A binder at this site had to cover exposed greasy and aromatic side chains while also accommodating the polar and charged groups scattered among them. Burying a nonpolar surface is generally favorable, but burying a polar group without a partner has a cost. The site lay on the mostly helical face of a eukaryotic protein, small ribosomal subunit protein cS23.

Target sequence: MQKFVWKVVCLENKIAICLDQQLADKTSPVTEYFFWPQSDAWDELNKLLESKPWITLSNRIFVLNILTDLINYWDEKKSFDQSDWPLLKEKFPDVVFIYIK

Starting design, a 70-residue minibinder: MSERERFLLRAAEAFESGIRDPRFTESAKRNFRAGLREVRRGEPSPRTIRQGKVNILQLAEKREEAARRQ

Computed backbone of the complex, before any changes:
Amino acid sequence: MQKFVWKVVCLENKIAICLDQQLADKTSPVTEYFFWPQSDAWDELNKLLESKPWITLSNRIFVLNILTDLINYWDEKKSFDQSDWPLLKEKFPDVVFIYIK
Amino acid sequence: MSERERFLLRAAEAFESGIRDPRFTESAKRNFRAGLREVRRGEPSPRTIRQGKVNILQLAEKREEAARRQ
């Protein structure tokens, strides 16, 4: 079964989100990056995933649940600082968090 | 019936289904109950709209699975 992985770039006052597909030891992009809250990343990613008929309904639901929880948590905290990384990995072990300097 | 009213009805149905579904954690069900209250009031927050859209898909998948077993 192919596995999907969210990647999140943690920036000042925003996050950038994309979905990758993990195939054995390689990953390939499923989507480009979308920003939150600067744009409605949830809506854009939901529409994009719906447009890809090769993604099963079950997989789409699974990744959307993670995305929904992630965005809600960001909205509560308003930042994902590097000091938050241990808690973020505990709450979202399947999400790849990327910090840029 | 408007698109908004149709969404509210579908989201309410989906939240109710999730609340009764033993596969969801109590934490998830608390969110569904809060969302259901907002939807019934006709004033769902953006957070509840997103959760409602996901729950609608989950109910659709559940119904498709049930249909295949018959």
């Amino acid at each position: 079964m192919q596995k999907f992985v969210w990647k999140v770039v943690c920036l000042e006052n925003k996050i950038a989100i994309c979905l990758d597909q993990q195939l054995a030891d390689k990953t390939s992009p499923v989507t480009e990056y979308f920003f939150w809250p600067q744009s409605d990343a949830w809506d854009e990613l939901n529409k994009l995933l719906e447009s890809k008929p090769w993604i099963t309904l079950s997989n789409r639901i699974f990744v959307l649940n993670i995305l929904t929880d992630l965005i809600n948590y960001w909205d509560e905290k308003k930042s994902f600082d590097q000091s938050d990384w241990p808690l973020l990995k505990e709450k979202f072990p399947d999400v790849v968090f990327i910090y840029i300097k | 019936m408007s698109e908004r009213e149709r969404f509210l009805l579908r989201a309410a149905e989906a939240f109710e289904s999730g609340i009764r579904d033993p596969r969801f954690t109590e934490s998830a069900k608390r969110n569904f109950r809060a969302g259901l209250r907002e939807v019934r009031r006709g004033e769902p927050s953006p957070r509840t709209i997103r959760q409602g859209k996901v729950n609608i898909l989950q109910l659709a998948e559940k119904r498709e699975e049930a249909a295949r077993r018959q």

Nothing was measured in the laboratory: all structures and outcomes here were computed predictions.

The binder met the target with its third helix. At one end, its Arg47, Arg50 and Lys53 faced a region containing the target's Trp42, Asp43, Asn72 and Asp75. Further along, its Leu57, Gln58 and Glu61 lay against a patch formed by the target's Leu57, Ser58, Arg60 and Ile61. Each candidate was made from, and compared with, the best design up to that point, called the working design. All edits were in the binder.

## Candidate 1: Glu61Phe

The binder's Glu61 lay against the target's Leu57, Ser58 and Ile61 and formed a hydrogen bond with Ser58. With phenylalanine in its place, predicted affinity fell. The ring touched the same residues but made no hydrogen bond, and its rigid bulk may have fitted too poorly to compensate.

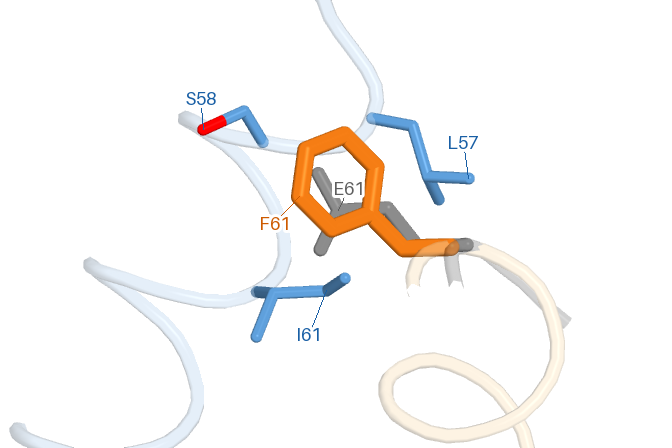
Glu61Phe beside the target's Leu57, Ser58 and Ile61, with the old side chain in gray, the new one in orange and target residues in blue. Each close-up shows one of several predicted models, with close polar atoms joined by dashes; the discussion ignores those that don't recur across predictions.

## Candidate 2: Leu57Gln and Glu64Leu

The binder's Leu57 nestled against the target's Leu57, Arg60 and Ile61, while its Glu64 only grazed the target's Leu57. Editing both gave a candidate that ranked far worse and could not be placed on the target with confidence. A polar amide in a largely greasy contact was a plausible cause, although the pair left each edit's share unknown.

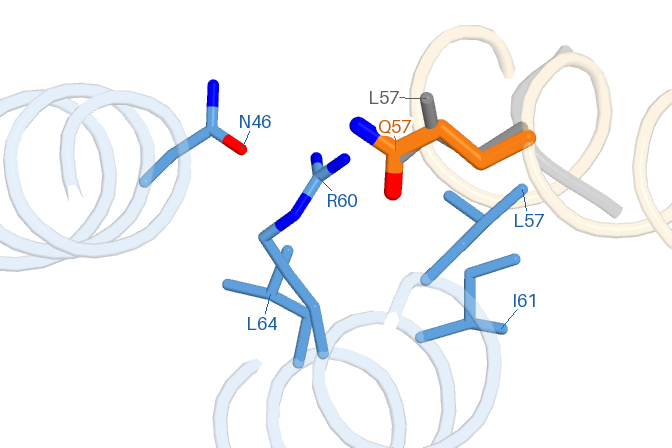
Leu57Gln with the target's Asn46, Leu57, Arg60, Ile61 and Leu64.

## Candidate 3: Leu57Ser

Here the binder's Leu57 alone was changed, exchanging the side chain that met the target's Leu57, Arg60 and Ile61 for a small hydroxyl-bearing one. The predicted effect was strongly negative, and no reliable binding arrangement emerged. Serine probably left uncovered the nonpolar surface that leucine had buried.

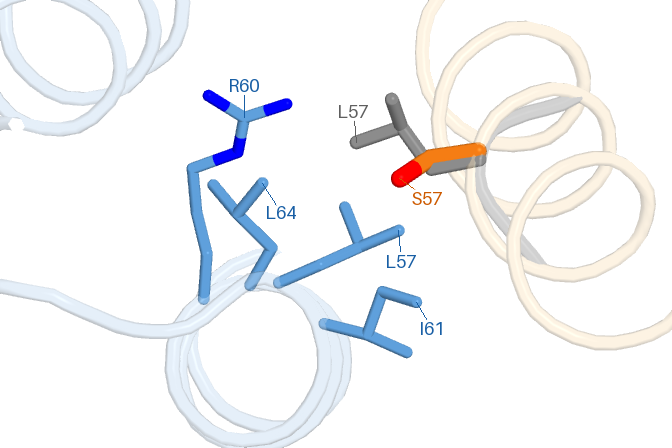
Leu57Ser, laid onto the earlier design's pose, with the target's Leu57, Arg60, Ile61 and Leu64.

## Candidate 4: Ala60Lys

The binder's Ala60 had no lasting contact with the target. When it became lysine, predicted affinity rose sharply. Lys60 reached the target's Leu57, and the binder's Gln58 gained a hydrogen bond to the target's Asn65. Lysine carries a long hydrocarbon stem beneath its charge, so it could plausibly cover the edge of a greasy patch while keeping its tip in water. This candidate became the working design.

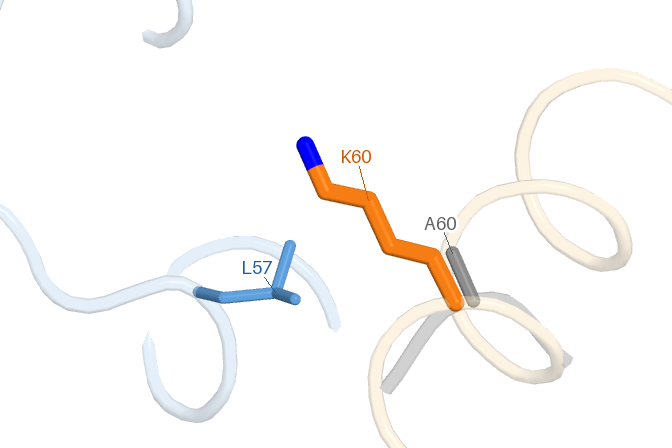
Ala60Lys beside the target's Leu57.

## Candidate 5: Arg47Gln and Glu61Asp

The binder's Arg47 rested on the target's Asn72, and its Glu61 spanned the target's Leu57, Ser58 and Ile61. With both shortened, the candidate ranked far worse. Gln47 still touched Asn72, but Asp61 lost Ser58 altogether. Contacts also shifted along the helix: the binder's Val54 moved from the target's Trp42 to Leu64, and the bond from its Gln58 to the target's Asn65 disappeared. Aspartate may have been too short for its position, though neither edit was tested alone.

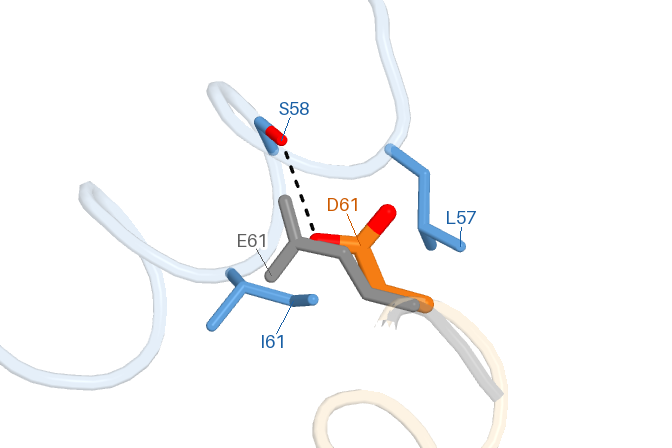
Glu61Asp with the target's Leu57, Ser58 and Ile61.

## Candidate 6: Leu57Phe and Glu64Arg

These edits put an aromatic ring where the binder's Leu57 met the target's Leu57, Arg60 and Ile61, and reversed the charge of its Glu64, which merely brushed the target's Leu57. Predicted affinity fell steeply, leaving the binder's placement uncertain. Crowding by the ring was one possible explanation, but this candidate could not separate it from the charge reversal.

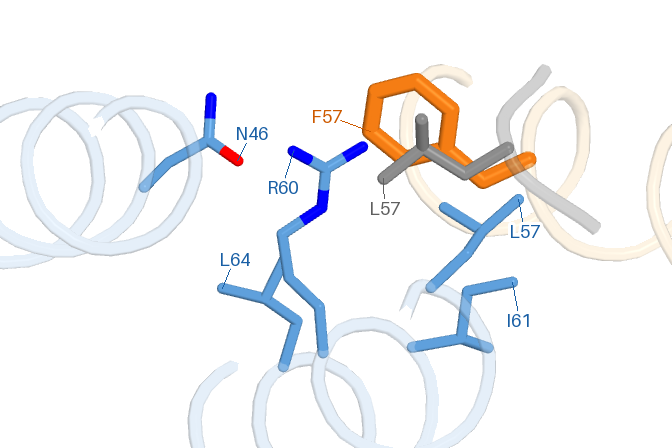
Leu57Phe among the target's Asn46, Leu57, Arg60, Ile61 and Leu64.

## Candidate 7: Leu57Met

Methionine, similar to leucine in size and greasiness but unbranched, replaced the binder's Leu57 against the target's Leu57, Arg60 and Ile61. The candidate ranked far worse. Met57 kept the target's Leu57 and Ile61 but traded Arg60 for Leu64. The binder's Arg50 gained a hydrogen bond to the target's Asn72, while its Val54 left Trp42 and its Gln58 let go of Asn65. Leucine's branched shape, as well as its nonpolar character, seemed to help seat the helix.

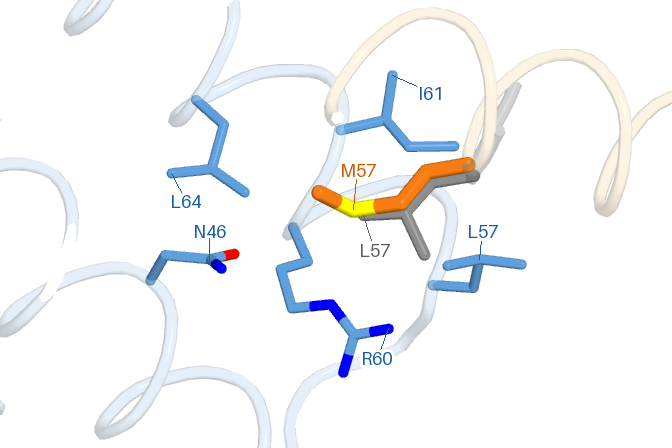
Leu57Met with the target's Asn46, Leu57, Arg60, Ile61 and Leu64.

## Candidate 8: Arg50Ala and Lys60Ile

In the working design, the binder's Arg50 lay against the target's Trp36 and Trp42, and its Lys60 against the target's Leu57. Replacing both had a large negative predicted effect, and the complex was no longer modelled with confidence. Alanine could hardly cover tryptophan rings as arginine did, and isoleucine lacked lysine's reach and charge. Either edit, or both, could have been responsible.

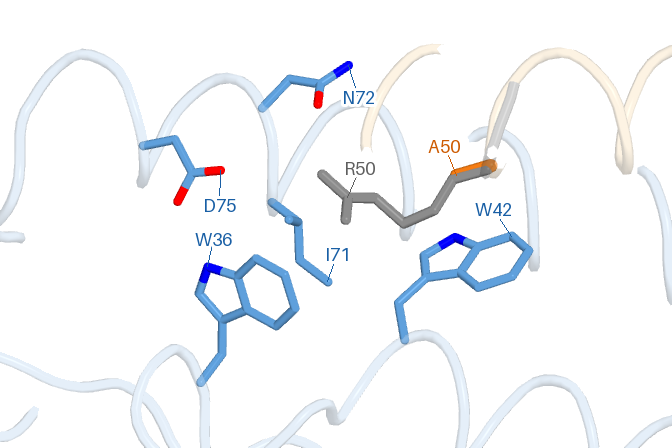
Arg50Ala, laid onto the earlier design's pose, with the target's Trp36, Trp42, Ile71, Asn72 and Asp75.

## Candidate 9: Arg50Pro and Gln58Met

The binder's Arg50, which covered the target's Trp36 and Trp42, was edited along with its Gln58, which touched the target's Ile61 and hydrogen-bonded to Asn65. Predicted affinity fell a long way, with no dependable pose to inspect. Proline tends to disrupt helices, and methionine cannot reproduce an amide's hydrogen bonding, so both edits offered likely explanations.

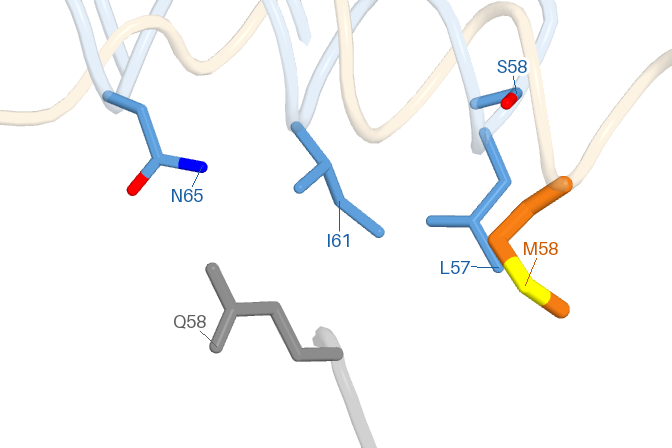
Gln58Met, laid onto the earlier design's pose, with the target's Leu57, Ser58, Ile61 and Asn65.

## Candidate 10: Leu57Phe

Phenylalanine again replaced the binder's Leu57 against the target's Leu57, Arg60 and Ile61, this time with the binder's Glu64 untouched. The candidate ranked far worse, and its position on the target was unresolved. The ring alone was therefore enough to produce a fall like that of candidate 6, probably because it was too broad for the space.

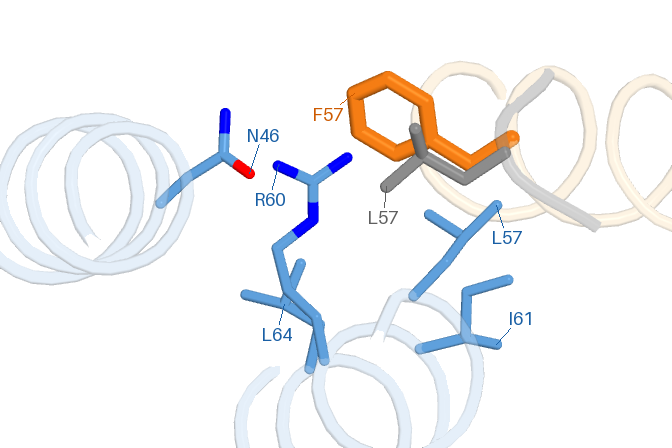
Leu57Phe with the target's Asn46, Leu57, Arg60, Ile61 and Leu64.

## Candidate 11: Glu61Ser

The binder's Glu61, in contact with the target's Leu57, Ser58 and Ile61, was trimmed to serine. The predicted effect was large and negative. Ser61 touched only the target's Leu57, and its hydroxyl did not take over the hydrogen bond to Ser58. As with aspartate, the side chain appeared too short to span the patch.

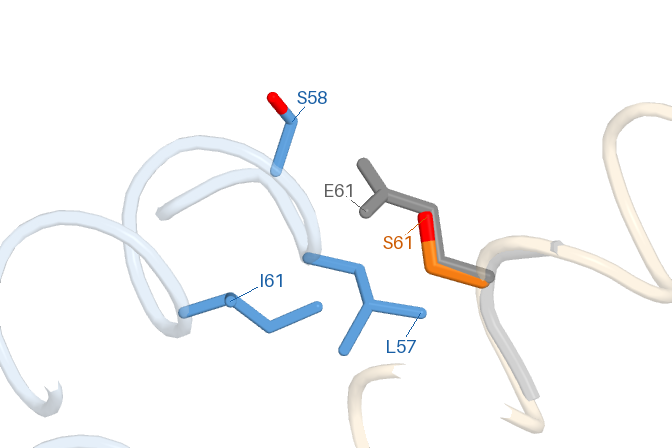
Glu61Ser beside the target's Leu57, Ser58 and Ile61.

## Candidate 12: Glu61Lys

This edit reversed the charge of the binder's Glu61, which lay across the target's Leu57, Ser58 and Ile61. Predicted affinity stayed about level, and the working design was kept. Lys61 preserved those contacts, including a hydrogen bond to Ser58, although the binder's Gln58 lost its bond to the target's Asn65. Reach apparently mattered more here than the sign of the charge.

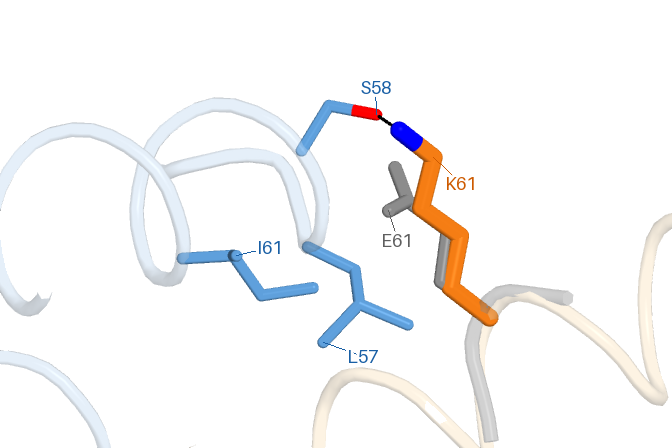
Glu61Lys with the target's Leu57, Ser58 and Ile61.

## Candidate 13: Arg47Gly and Glu64Ile

The binder's Arg47 leaned on the target's Asn72, and its Glu64 skimmed the target's Leu57. After both edits the candidate ranked about the same and was not carried forward. Gly47 hydrogen-bonded to Asn72 through its backbone, while Ile64 remained marginal. The binder's Arg50 also bonded to Asn72, and its Gln51 engaged the target's Asn65 and Thr68. Meanwhile, its Val54 left the target's Trp42, and its Leu57 slipped off the target's Leu57 and Arg60. These gains and losses may have roughly cancelled.

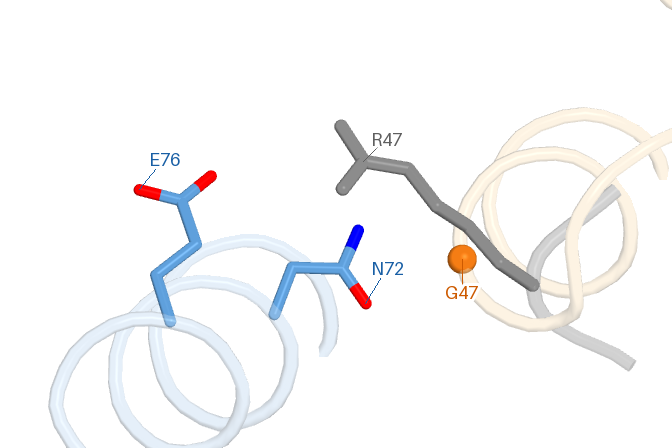
Arg47Gly near the target's Asn72 and Glu76.

## Candidate 14: Leu9Glu and Glu61Leu

The binder's Leu9, in its first helix, made no persistent contact with the target, whereas its Glu61 covered the target's Leu57, Ser58 and Ile61. With both edits, predicted affinity rose. Glu9 stayed clear of the target, and Leu61 kept the same neighbors without the hydrogen bond to Ser58. A nonpolar side chain less bulky than phenylalanine may have suited this greasy surface well enough to make that bond dispensable, but an indirect contribution from Glu9 could not be excluded. Both edits joined Lys60 in the working design.

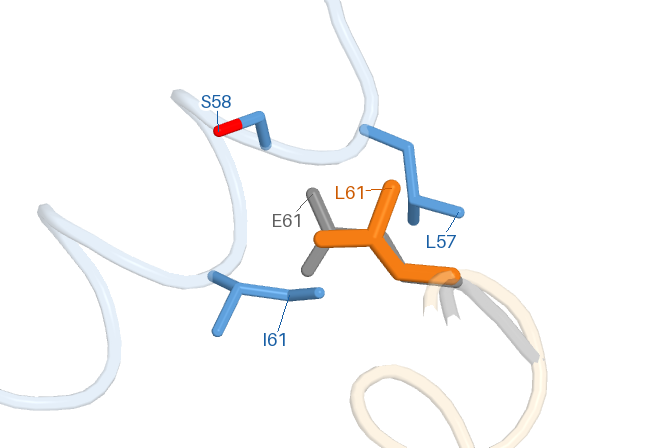
Glu61Leu against the target's Leu57, Ser58 and Ile61.

## Candidate 15: Lys60Met and Glu64Phe

The binder's Lys60 rested on the target's Leu57, which its Glu64 scarcely reached. Making both positions nonpolar had a negative predicted effect. Met60 and Phe64 each lay against the target's Leu57, and the binder's Arg50 gained a salt bridge to the target's Asp75, so the contacts did not explain the decline. Removing charges from this exposed edge may have carried a cost.

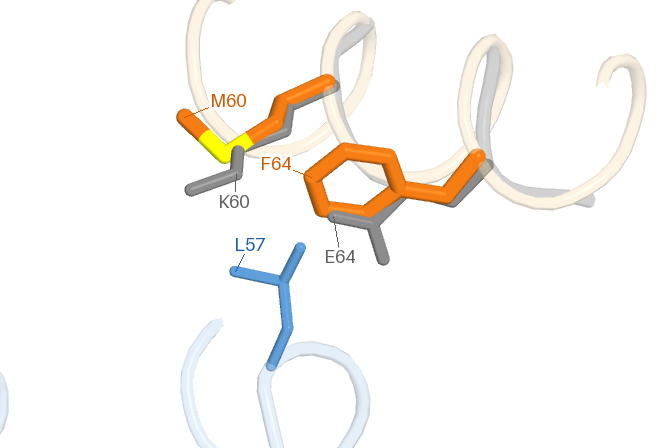
Lys60Met and Glu64Phe beside the target's Leu57.

## Candidate 16: Val54Tyr and Leu61Thr

The binder's Val54 sat against the target's Trp42, and its Leu61 against the target's Leu57, Ser58 and Ile61. The candidate with both edits ranked far worse and yielded no trustworthy pose. Tyrosine may have crowded a space suited to valine, while threonine resembled the other short, polar residues tried at position 61. Their effects could not be separated.

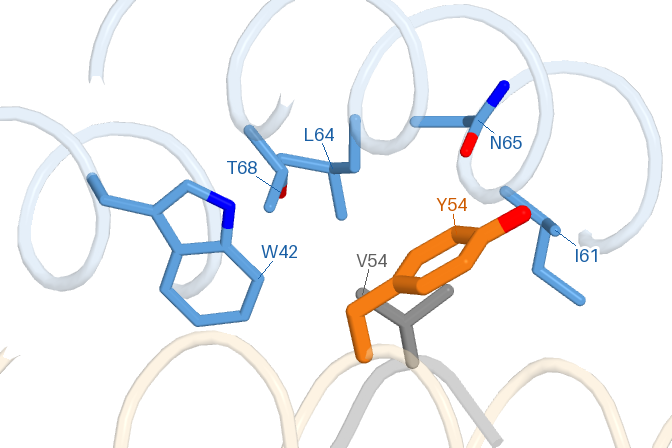
Val54Tyr with the target's Trp42, Ile61, Leu64, Asn65 and Thr68.

## Candidate 17: Lys53Ala

The binder's Lys53 lay along the target's Trp42 and formed a salt bridge with Asp43. Cutting it back to alanine made predicted affinity fall. Ala53 hardly reached Trp42 and could not pair with Asp43. Lysine had probably contributed through both its hydrocarbon stem and its charged tip.

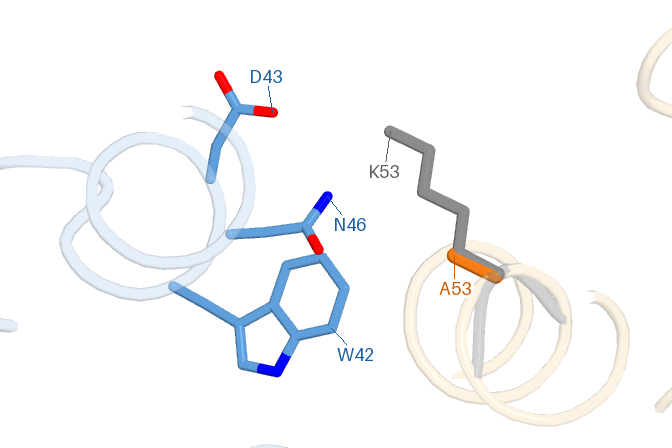
Lys53Ala near the target's Trp42, Asp43 and Asn46.

## The final design

The best design overall was candidate 14, which carried Leu9Glu, Ala60Lys and Glu61Leu. It ranked far better than the starting design, and its interface was predicted with confidence.

Final sequence: MSERERFLERAAEAFESGIRDPRFTESAKRNFRAGLREVRRGEPSPRTIRQGKVNILQLKLKREEAARRQ

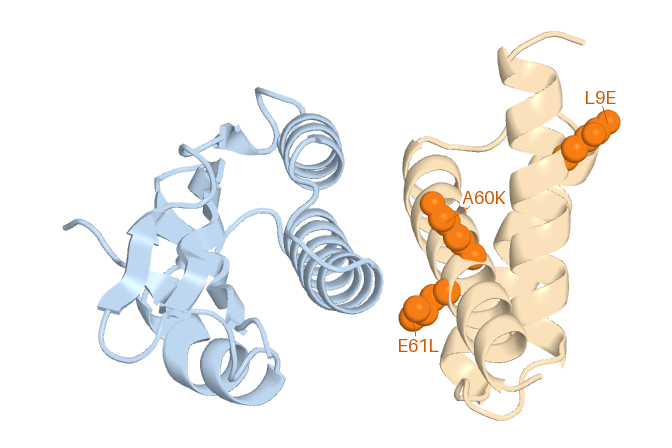
The whole final complex, with the target in pale blue, the binder in pale orange and the side chains that differ from the start as orange spheres.

Against this target, the predictions favored a helix that fitted closely over the greasy patch around the target's Leu57 and Ile61. At binder position 57 they favored leucine over every alternative tried, whether polar, aromatic or unbranched. Position 61 needed enough reach to span the target's Leu57, Ser58 and Ile61: glutamate and lysine were comparable, and leucine appeared best, though it was tested only alongside Leu9Glu. At position 60, lysine in place of alanine gave the clearest predicted gain.

Around the target's tryptophans, the predictions favored keeping the binder's long, positively charged side chains: Lys53 against Trp42 and Asp43, and Arg50 across Trp36 and Trp42. The binder's compact Val54, beside Trp42, and its Gln58 also seemed worth keeping, although these and Arg50 were changed only in paired edits. Binder positions 47 and 64 looked more tolerant. The predictions argued against short polar residues or aromatic rings at binder positions 57 and 61, against shortening Lys53, and against making positions 60 and 64 greasy together.